# Side-chain replacements in a minibinder against a class II aldolase/adducin domain protein

The target is a class II aldolase/adducin N-terminal domain-containing protein from leotiomyceta.

Target sequence: MSRPANAAGFQIHGVLHKLYPHVNAACHTHSKYGKAWSTFAKPLDMINQDVTMFHNEAQAVYPEFGGVVLEEEESHRLGNSLGPNGKLLILRNHGLLTVGQTVDEAAYLFTLAEKSCEIQLQVDAAAAGGLEKKIIEPDAAAYTFKMTSDPEALYHEFQPDYEAELELSNGGFLR

Starting binder sequence: MLIIYVWRNGKTYEFVLDDDGRASVRILDSDDPDAEAMIIALYVDDERVVFRLSRDGEVRARIR

Co-folded model of the target and the binder:
């Protein structure tokens, strides 16, 4: 059994909200592609429109690996690495962490980050075979980020999942 | 394993889906059983995971 008695010793919960009061949700998993990409300790390249959600300060890399247990001091270094505008933290040799002002945002961003890692790995594999990657230029990535990170646009991205689950629950739940 | 933290109304909720498919929730720094109802949906490893937390503190998770 690979399950610790509680959460897998990931102890950042006490620090994130204090450092960044606008952060009201965080998602973390040892998902397949996020875990794989984390071994390179590199930010995601701006290879398509979806990944521009993590442009510039929106993503960060925590470049240390200290095992499963995070002591208070390490939790602070981890939280500081995210930054006040961070949405995605790539945890070297560990996985991904996303944050949001709402649980819907954090969950959406996590799904997007995991898929972006999968695509990045596939693109890099093809590039190793001789195909040239075309990286979105910084100005275009910044513009795309601005246009797609609008809270109103993100709200629409969340609605289908909420509406479908509410229908299945006969309308008994609130967010 | 999947872990989700939610900070809401002075409470910290920790949702966990372990490797055996068991869902749990804890309210950290409190043993108050009165939770807010929540539905959380996301994709992990090409599977859709949905947590449903009821006001009485019961959690269910579903993979689709």
């Amino acid at each position: 059994m690979s399950r610790p008695a509680n959460a897998a010793g990931f102890q950042i919960h006490g620090v994130l909200h204090k450092l960044y009061p606008h952060v009201n949700a965080a998602c973390h998993t040892h998902s397949k592609y996020g875990k794989a990409w984390s071994t390179f300790a590199k930010p995601l390249d701006m290879i398509n429109q979806d990944v521009t959600m993590f442009h510039n300060e929106a993503q960060a890399v925590y470049p240390e690996f200290g095992g499963v247990v995070l002591e208070e001091e390490e939790s602070h270094r981890l939280g500081n690495s995210l930054g006040p505008n961070g949405k995605l933290l790539i945890l070297r040799n560990h996985g991904l962490l996303t944050v949001g002002q709402t649980v819907d945002e954090a969950a959406y961003l996590f799904t997007l980050a995991e898929k972006s890692c999968e695509i990045q790995l596939q693109v890099d594999a093809a590039a190793a075979g001789g195909l040239e990657k075309k990286i979105i230029e910084p100005d275009a990535a910044a513009y795309t980020f601005k246009m797609t990170s609008d809270p109103e646009a993100l709200y629409h991205e969340f609605q289908p999942d909420y509406e479908a689950e509410l229908e299945l629950s006969n309308g008994g739940f609130l967010r | 394993m999947l872990i989700i933290y939610v900070w809401r109304n002075g409470k910290t909720y920790e949702f966990v889906l372990d490797d055996d498919g068991r869902a749990s929730v804890r309210i950290l720094d409190s043993d108050d059983p009165d939770a807010e109802a929540m539905i959380i949906a996301l994709y992990v490893d090409d599977e859709r995971v949905v947590f449903r937390l009821s006001r009485d503190g019961e959690v269910r998770a579903r993979i689709r």

All structures and outcomes here are computed, so they are predictions of binding rather than measurements.

## Trial 1: D45Q and R52F

Binder Asp45, in a loop, hydrogen-bonds to the backbone of target Lys32 but lies near the like-charged Glu114. Binder Arg52, in strand 5, has no stable contact. With both replaced, computed binding is essentially unchanged, and the starting design remains the current lead.

The pose shifts, Gln45 finds no lasting partner, and Phe52 only grazes target Glu165. Relief from repulsion may be offset by the lost hydrogen bond.

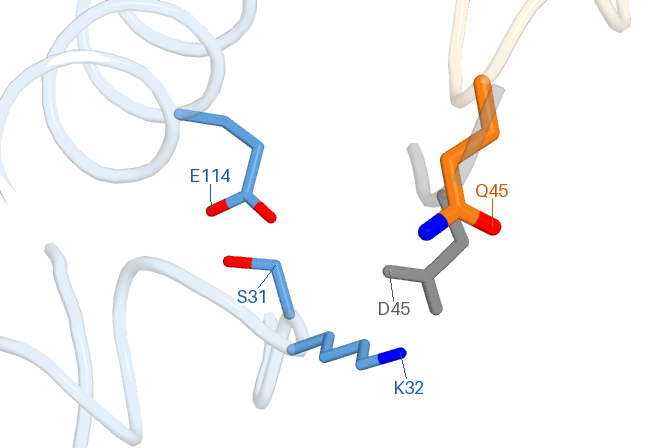
D45Q beside target Ser31, Lys32 and Glu114, with the old side chain gray, the new one orange and the target's residues blue. Only one of the repeated predictions is pictured each time, with dashes for its possible hydrogen bonds; some don't hold up in repeat predictions, and the text doesn't count them.

## Trial 2: R48H

Arg48, on the binder's fifth strand, forms a salt bridge with target Asp161. The histidine variant ranks level with the current lead and is set aside.

His48 just brushes target Glu165, while in the shifted pose binder Met1 meets target Ala7. The salt bridge appears dispensable, as solvent-exposed ion pairs often are.

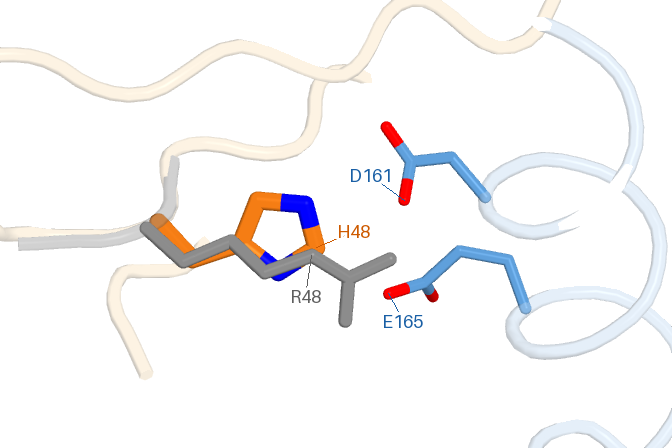
R48H with target Asp161 and Glu165.

## Trial 3: D45E and R64Q

These replacements lengthen binder Asp45, which bonds to the backbone of target Lys32, and neutralize Arg64, the binder's uninvolved C-terminal residue. The pair is expected neither to help nor to hurt, and is not kept.

The binder moves, letting the Glu45 backbone bond to target Thr111 and binder Glu14 pack against and bond to target Asn6. Gln64 stays free. An acid still sits near target Glu114, so the changes may simply trade comparable contacts.

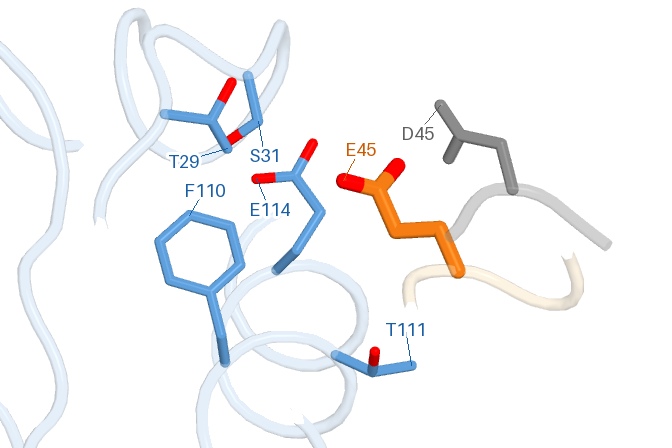
D45E with target Thr29, Ser31, Phe110, Thr111 and Glu114, the old binder superimposed on the new pose.

## Trial 4: M38D

Binder Met38, in strand 4, makes no consistent contact with the target. Computed binding drops sharply with aspartate, and the replacement is discarded.

No reliable pose emerges, and lost side-chain contacts cannot explain that. Aspartate is a poor strand former and may unsettle a segment whose next residues, binder Ile39 and Ile40, do touch the target.

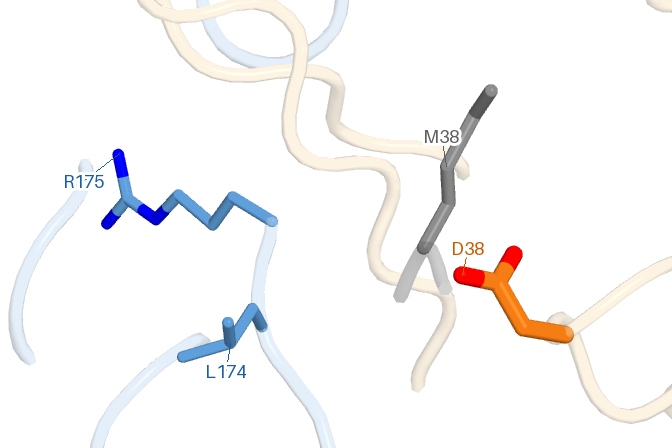
M38D near target Leu174 and Arg175, the variant superimposed on the earlier design's pose.

## Trial 5: W7H and Y43W

Trp7, in binder strand 1, lies against target His13, Leu16, His17 and Val23 through Ala26, bonding to the backbones of His13 and Asn24. Binder Tyr43, in strand 4, rests on target Thr111 and bonds to it through its backbone. This variant is predicted to bind much more weakly and is dropped.

In the shifted pose, Trp43 preserves the Thr111 contacts and binder Ile39 reaches target Leu166. His7 keeps the backbone pairing with Asn24 but packs only against His13, His17 and Asn24. The smaller ring is the likelier culprit, although the replacements are not separated.

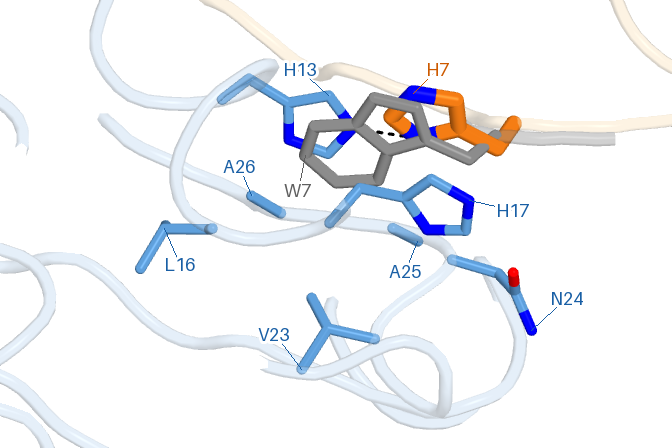
W7H among target His13, Leu16, His17, Val23, Asn24, Ala25 and Ala26.

## Trial 6: R8G and L28F

Binder Arg8, in strand 1, has no steady partner, while Leu28, in strand 3, leans on target His13. The double replacement ranks far lower and is not taken up.

The complex cannot be placed with confidence. Glycine could loosen the strand next to binder Trp7, or phenylalanine could crowd His13, and this trial cannot distinguish the two.

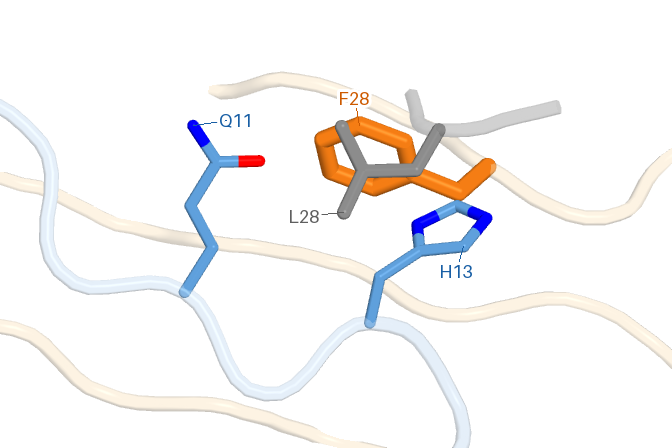
L28F with target Gln11 and His13.

## Trial 7: V6E

Val6, in the binder's first strand, sits against target Val103. Glutamate here is computed to be strongly unfavorable, so valine stays.

The variant has no dependable pose. A carboxylate pressed against a nonpolar side chain would give up water without gaining a partner, which probably disrupts this patch.

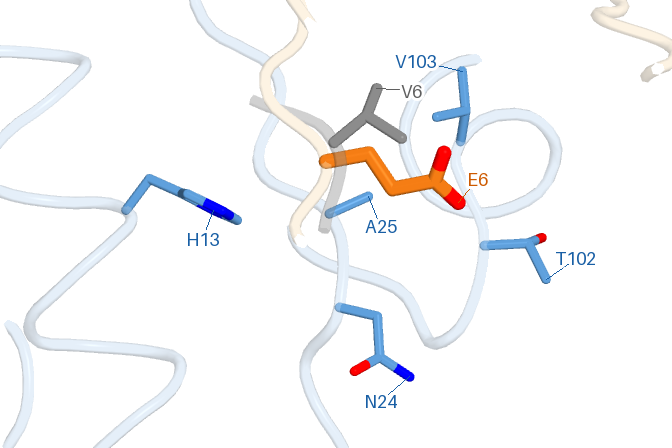
V6E with target His13, Asn24, Ala25, Thr102 and Val103.

## Trial 8: R64L

Binder Arg64, at the end of strand 6, does not engage the target. Leucine leaves computed binding about where it was and is not adopted.

The pose changes, but Leu64 makes no lasting contact either, so its nonpolar surface apparently has nothing to bury against.

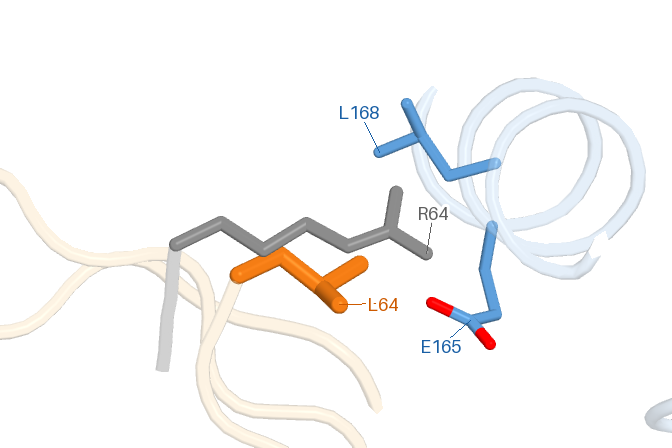
R64L with target Glu165 and Leu168.

## Trial 9: D18L and R52K

Neither binder Asp18, in strand 2, nor Arg52 holds a contact with the target. The variant ranks alongside the current lead, which stands.

Leu18 and Lys52 remain unengaged despite a shift in pose, suggesting that these positions contribute little to recognition.

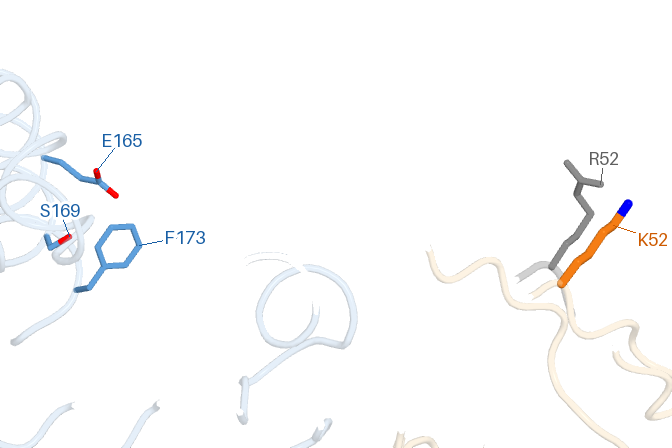
R52K with target Glu165, Ser169 and Phe173.

## Trial 10: E14K and L28I

In the current lead, binder Glu14 in strand 2 has no stable partner, and Leu28 touches target His13. Together the replacements are expected to hurt, and neither is retained.

The binder repositions and Lys14 bonds to the backbone of target Phe10, but Ile28 loses His13. Isoleucine branches closer to the backbone and may lack leucine's reach, though the charge reversal could also contribute.

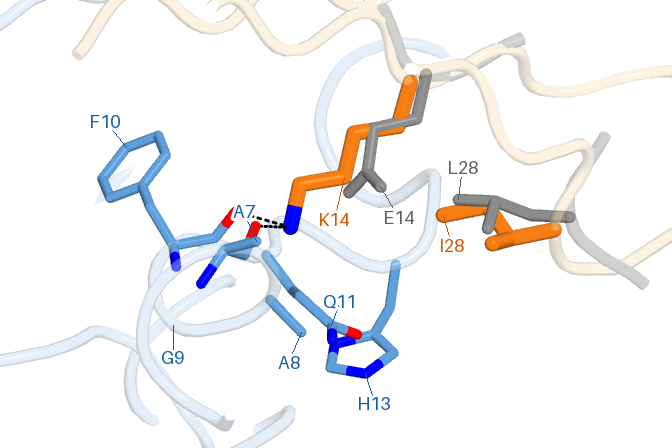
E14K and L28I with target Ala7, Ala8, Gly9, Phe10, Gln11 and His13.

## Trial 11: A37Y

Ala37, in a binder loop, makes only glancing contact with target Leu174. Tyrosine is computed to be roughly neutral and is left behind.

The ring finds no steady partner, although the pose adjusts and binder Ile39 meets target Tyr162. This loop seems too peripheral for extra bulk to count.

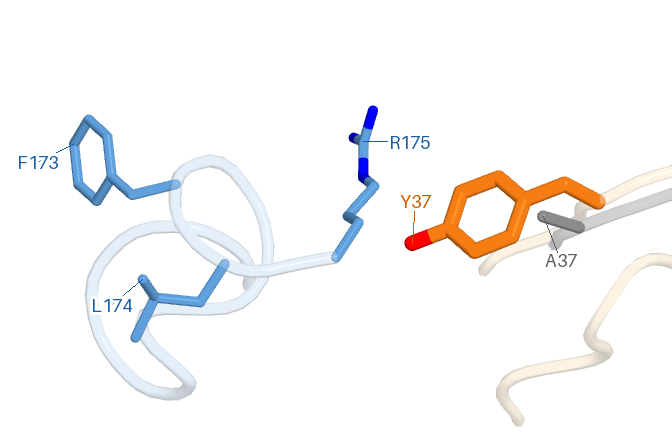
A37Y with target Phe173, Leu174 and Arg175.

## Trial 12: A37V

The same binder alanine, at the edge of target Leu174, now becomes valine. Again the ranking hardly moves, and alanine stays.

Val37 does not engage the target, and the salt bridge between binder Arg48 and target Asp161 disappears. As in trial 2, that bridge looks expendable.

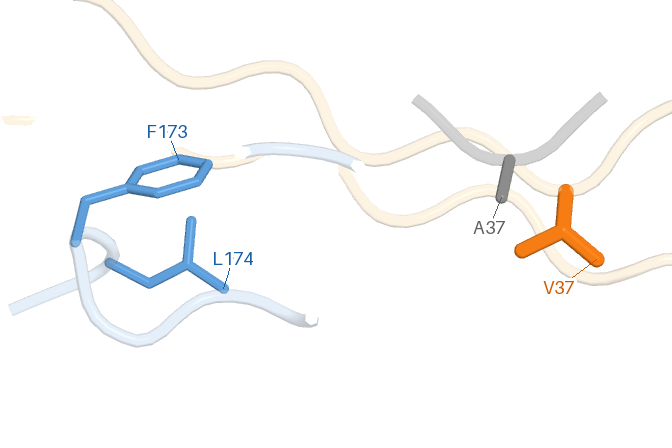
A37V with target Phe173 and Leu174.

## Trial 13: W7Q and D20M

Binder Trp7 spans the target's His13 helix and Asn24 strand, whereas Asp20, in a binder loop, contacts nothing consistently. Computed binding goes down, and the pair is rejected.

Met20 stays unengaged in the altered pose. Gln7 keeps the backbone pairing with target Asn24 but packs only against that residue and His17. Neither Trp7 replacement is tested alone, yet both suggest that the broad indole supplies packing that smaller polar side chains cannot.

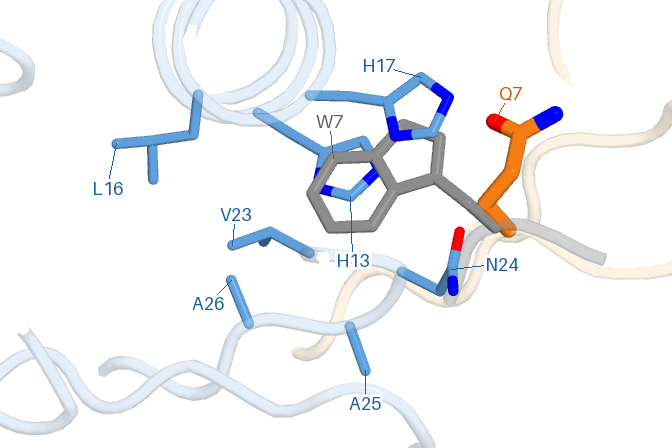
W7Q among target His13, Leu16, His17, Val23, Asn24, Ala25 and Ala26.

## Trial 14: I39V

Binder Ile39, in strand 4, rests against target Glu165 and Phe173. With valine the design is predicted to bind more tightly, and it becomes the current lead.

Val39 packs against target Tyr162 instead, and the shifted pose lets binder Arg64 form a salt bridge with Glu165. Valine keeps the branching that suits a strand while shedding a carbon, which may let the binder settle better against this helix.

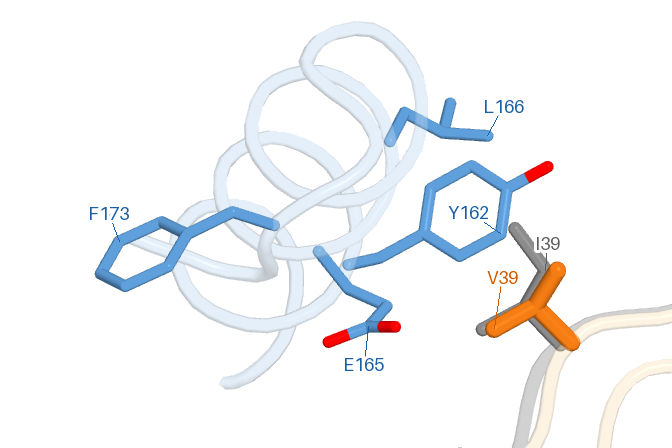
I39V with target Tyr162, Glu165, Leu166 and Phe173.

## Trial 15: L2V and D45G

Binder Leu2, in strand 1, contacts target Thr29. In the current lead, binder Asp45 packs against target Ser31 and Lys32, bonds to the Lys32 backbone and remains near Glu114. Computed binding goes up, and both replacements join I39V.

Val2 only skims target His28 and Thr29, while the Gly45 backbone now bonds to Glu114. Binder Met1 gains target His30, and Trp7 loses its bond to the His13 backbone. Exchanging a repulsion for a hydrogen bond is a plausible explanation, but L2V may share the credit. Since the variant with uncharged Gln45 showed no gain, any benefit from glycine may depend on its small size or flexibility.

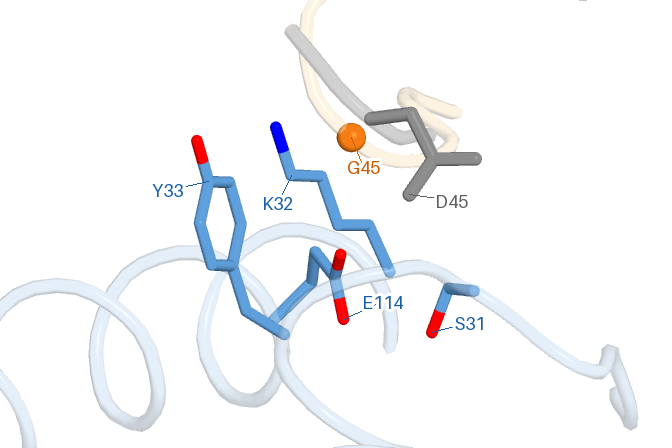
D45G with target Ser31, Lys32, Tyr33 and Glu114.

## Trial 16: A61V

Binder Ala61, in strand 6, has no regular contact with the target. The valine variant ranks higher and takes over as the current lead.

Val61 is equally uninvolved, and binder Ile3 loses a contact with target Ala7, so the interface does not explain the gain. Valine's preference for strands may steady the binder's fold.

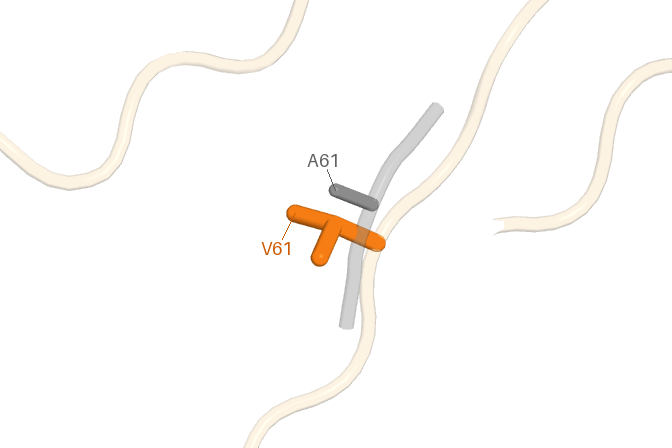
A61V, with no target residue close enough to be drawn.

## Trial 17: D46K

In the current lead, the binder's loop residue Asp46 forms a salt bridge with target Lys32 and both packs against and hydrogen-bonds to Tyr33, while lying near the like-charged Glu118. Lysine is predicted to bind more weakly, so aspartate stays.

Lys46 finds no stable partner. As the pose shifts, binder Trp7 gains target Leu16, but binder Leu42, Tyr43 and Gly45 lose contacts with target Phe110, Lys115 and Glu114, respectively. Pairing with Lys32 and Tyr33 apparently outweighs the repulsion from Glu118 and may hold the whole loop in place.

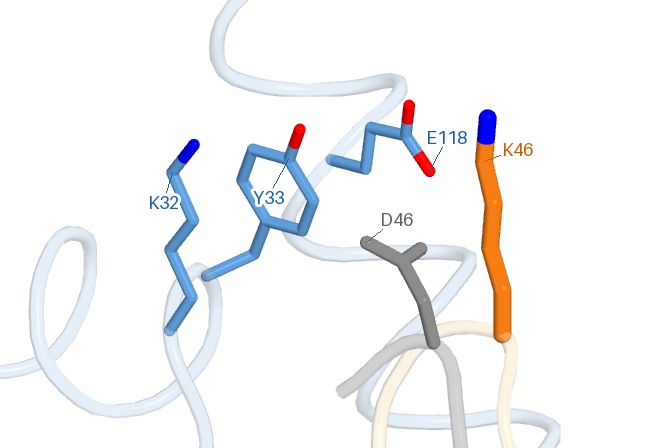
D46K with target Lys32, Tyr33 and Glu118.

## The resulting design

The best design is that of trial 16, carrying L2V, I39V, D45G and A61V. It ranks far above the start, and its interface is predicted with confidence.

Its sequence: MVIIYVWRNGKTYEFVLDDDGRASVRILDSDDPDAEAMVIALYVGDERVVFRLSRDGEVRVRIR

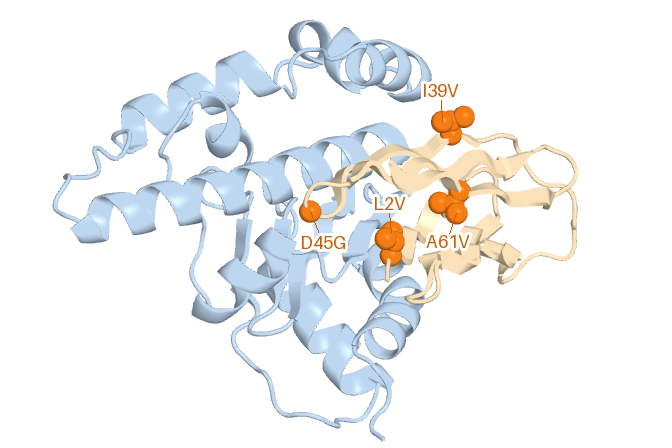
The whole final complex, with the target pale blue, the binder pale orange and the side chains that differ from the start as orange spheres.

## What this target wants from a binder

The predictions favor a binder that extends a target sheet, with the backbones of binder Ile3, Tyr5 and Trp7 pairing with target His28, Ala26 and Asn24. Along that strand they favor a broad aromatic at binder position 7, covering target His13, His17 and Val23 through Ala26, and a nonpolar residue at position 6 against target Val103. Binder Leu28 also appears worth keeping against His13, though it is never replaced alone.

Binder strand 4 supplies further packing, with Ile40 on target Val103, Leu42 on Ala107 and Phe110, and Tyr43 on Thr111 and Lys115. In the following loop, the predictions favor an acid at position 46 for target Lys32 and Tyr33, and probably glycine at 45, whose backbone bonds to target Glu114. Valine is favored at binder positions 39 and 61, perhaps indirectly, since neither holds a steady contact in the final complex.

The changes computed to be unfavorable are acids at binder positions 6 and 38, lysine at 46 and, with less certainty, smaller polar residues at 7. The replacements tried at positions 18, 37, 48, 52 and 64 are expected to make little difference.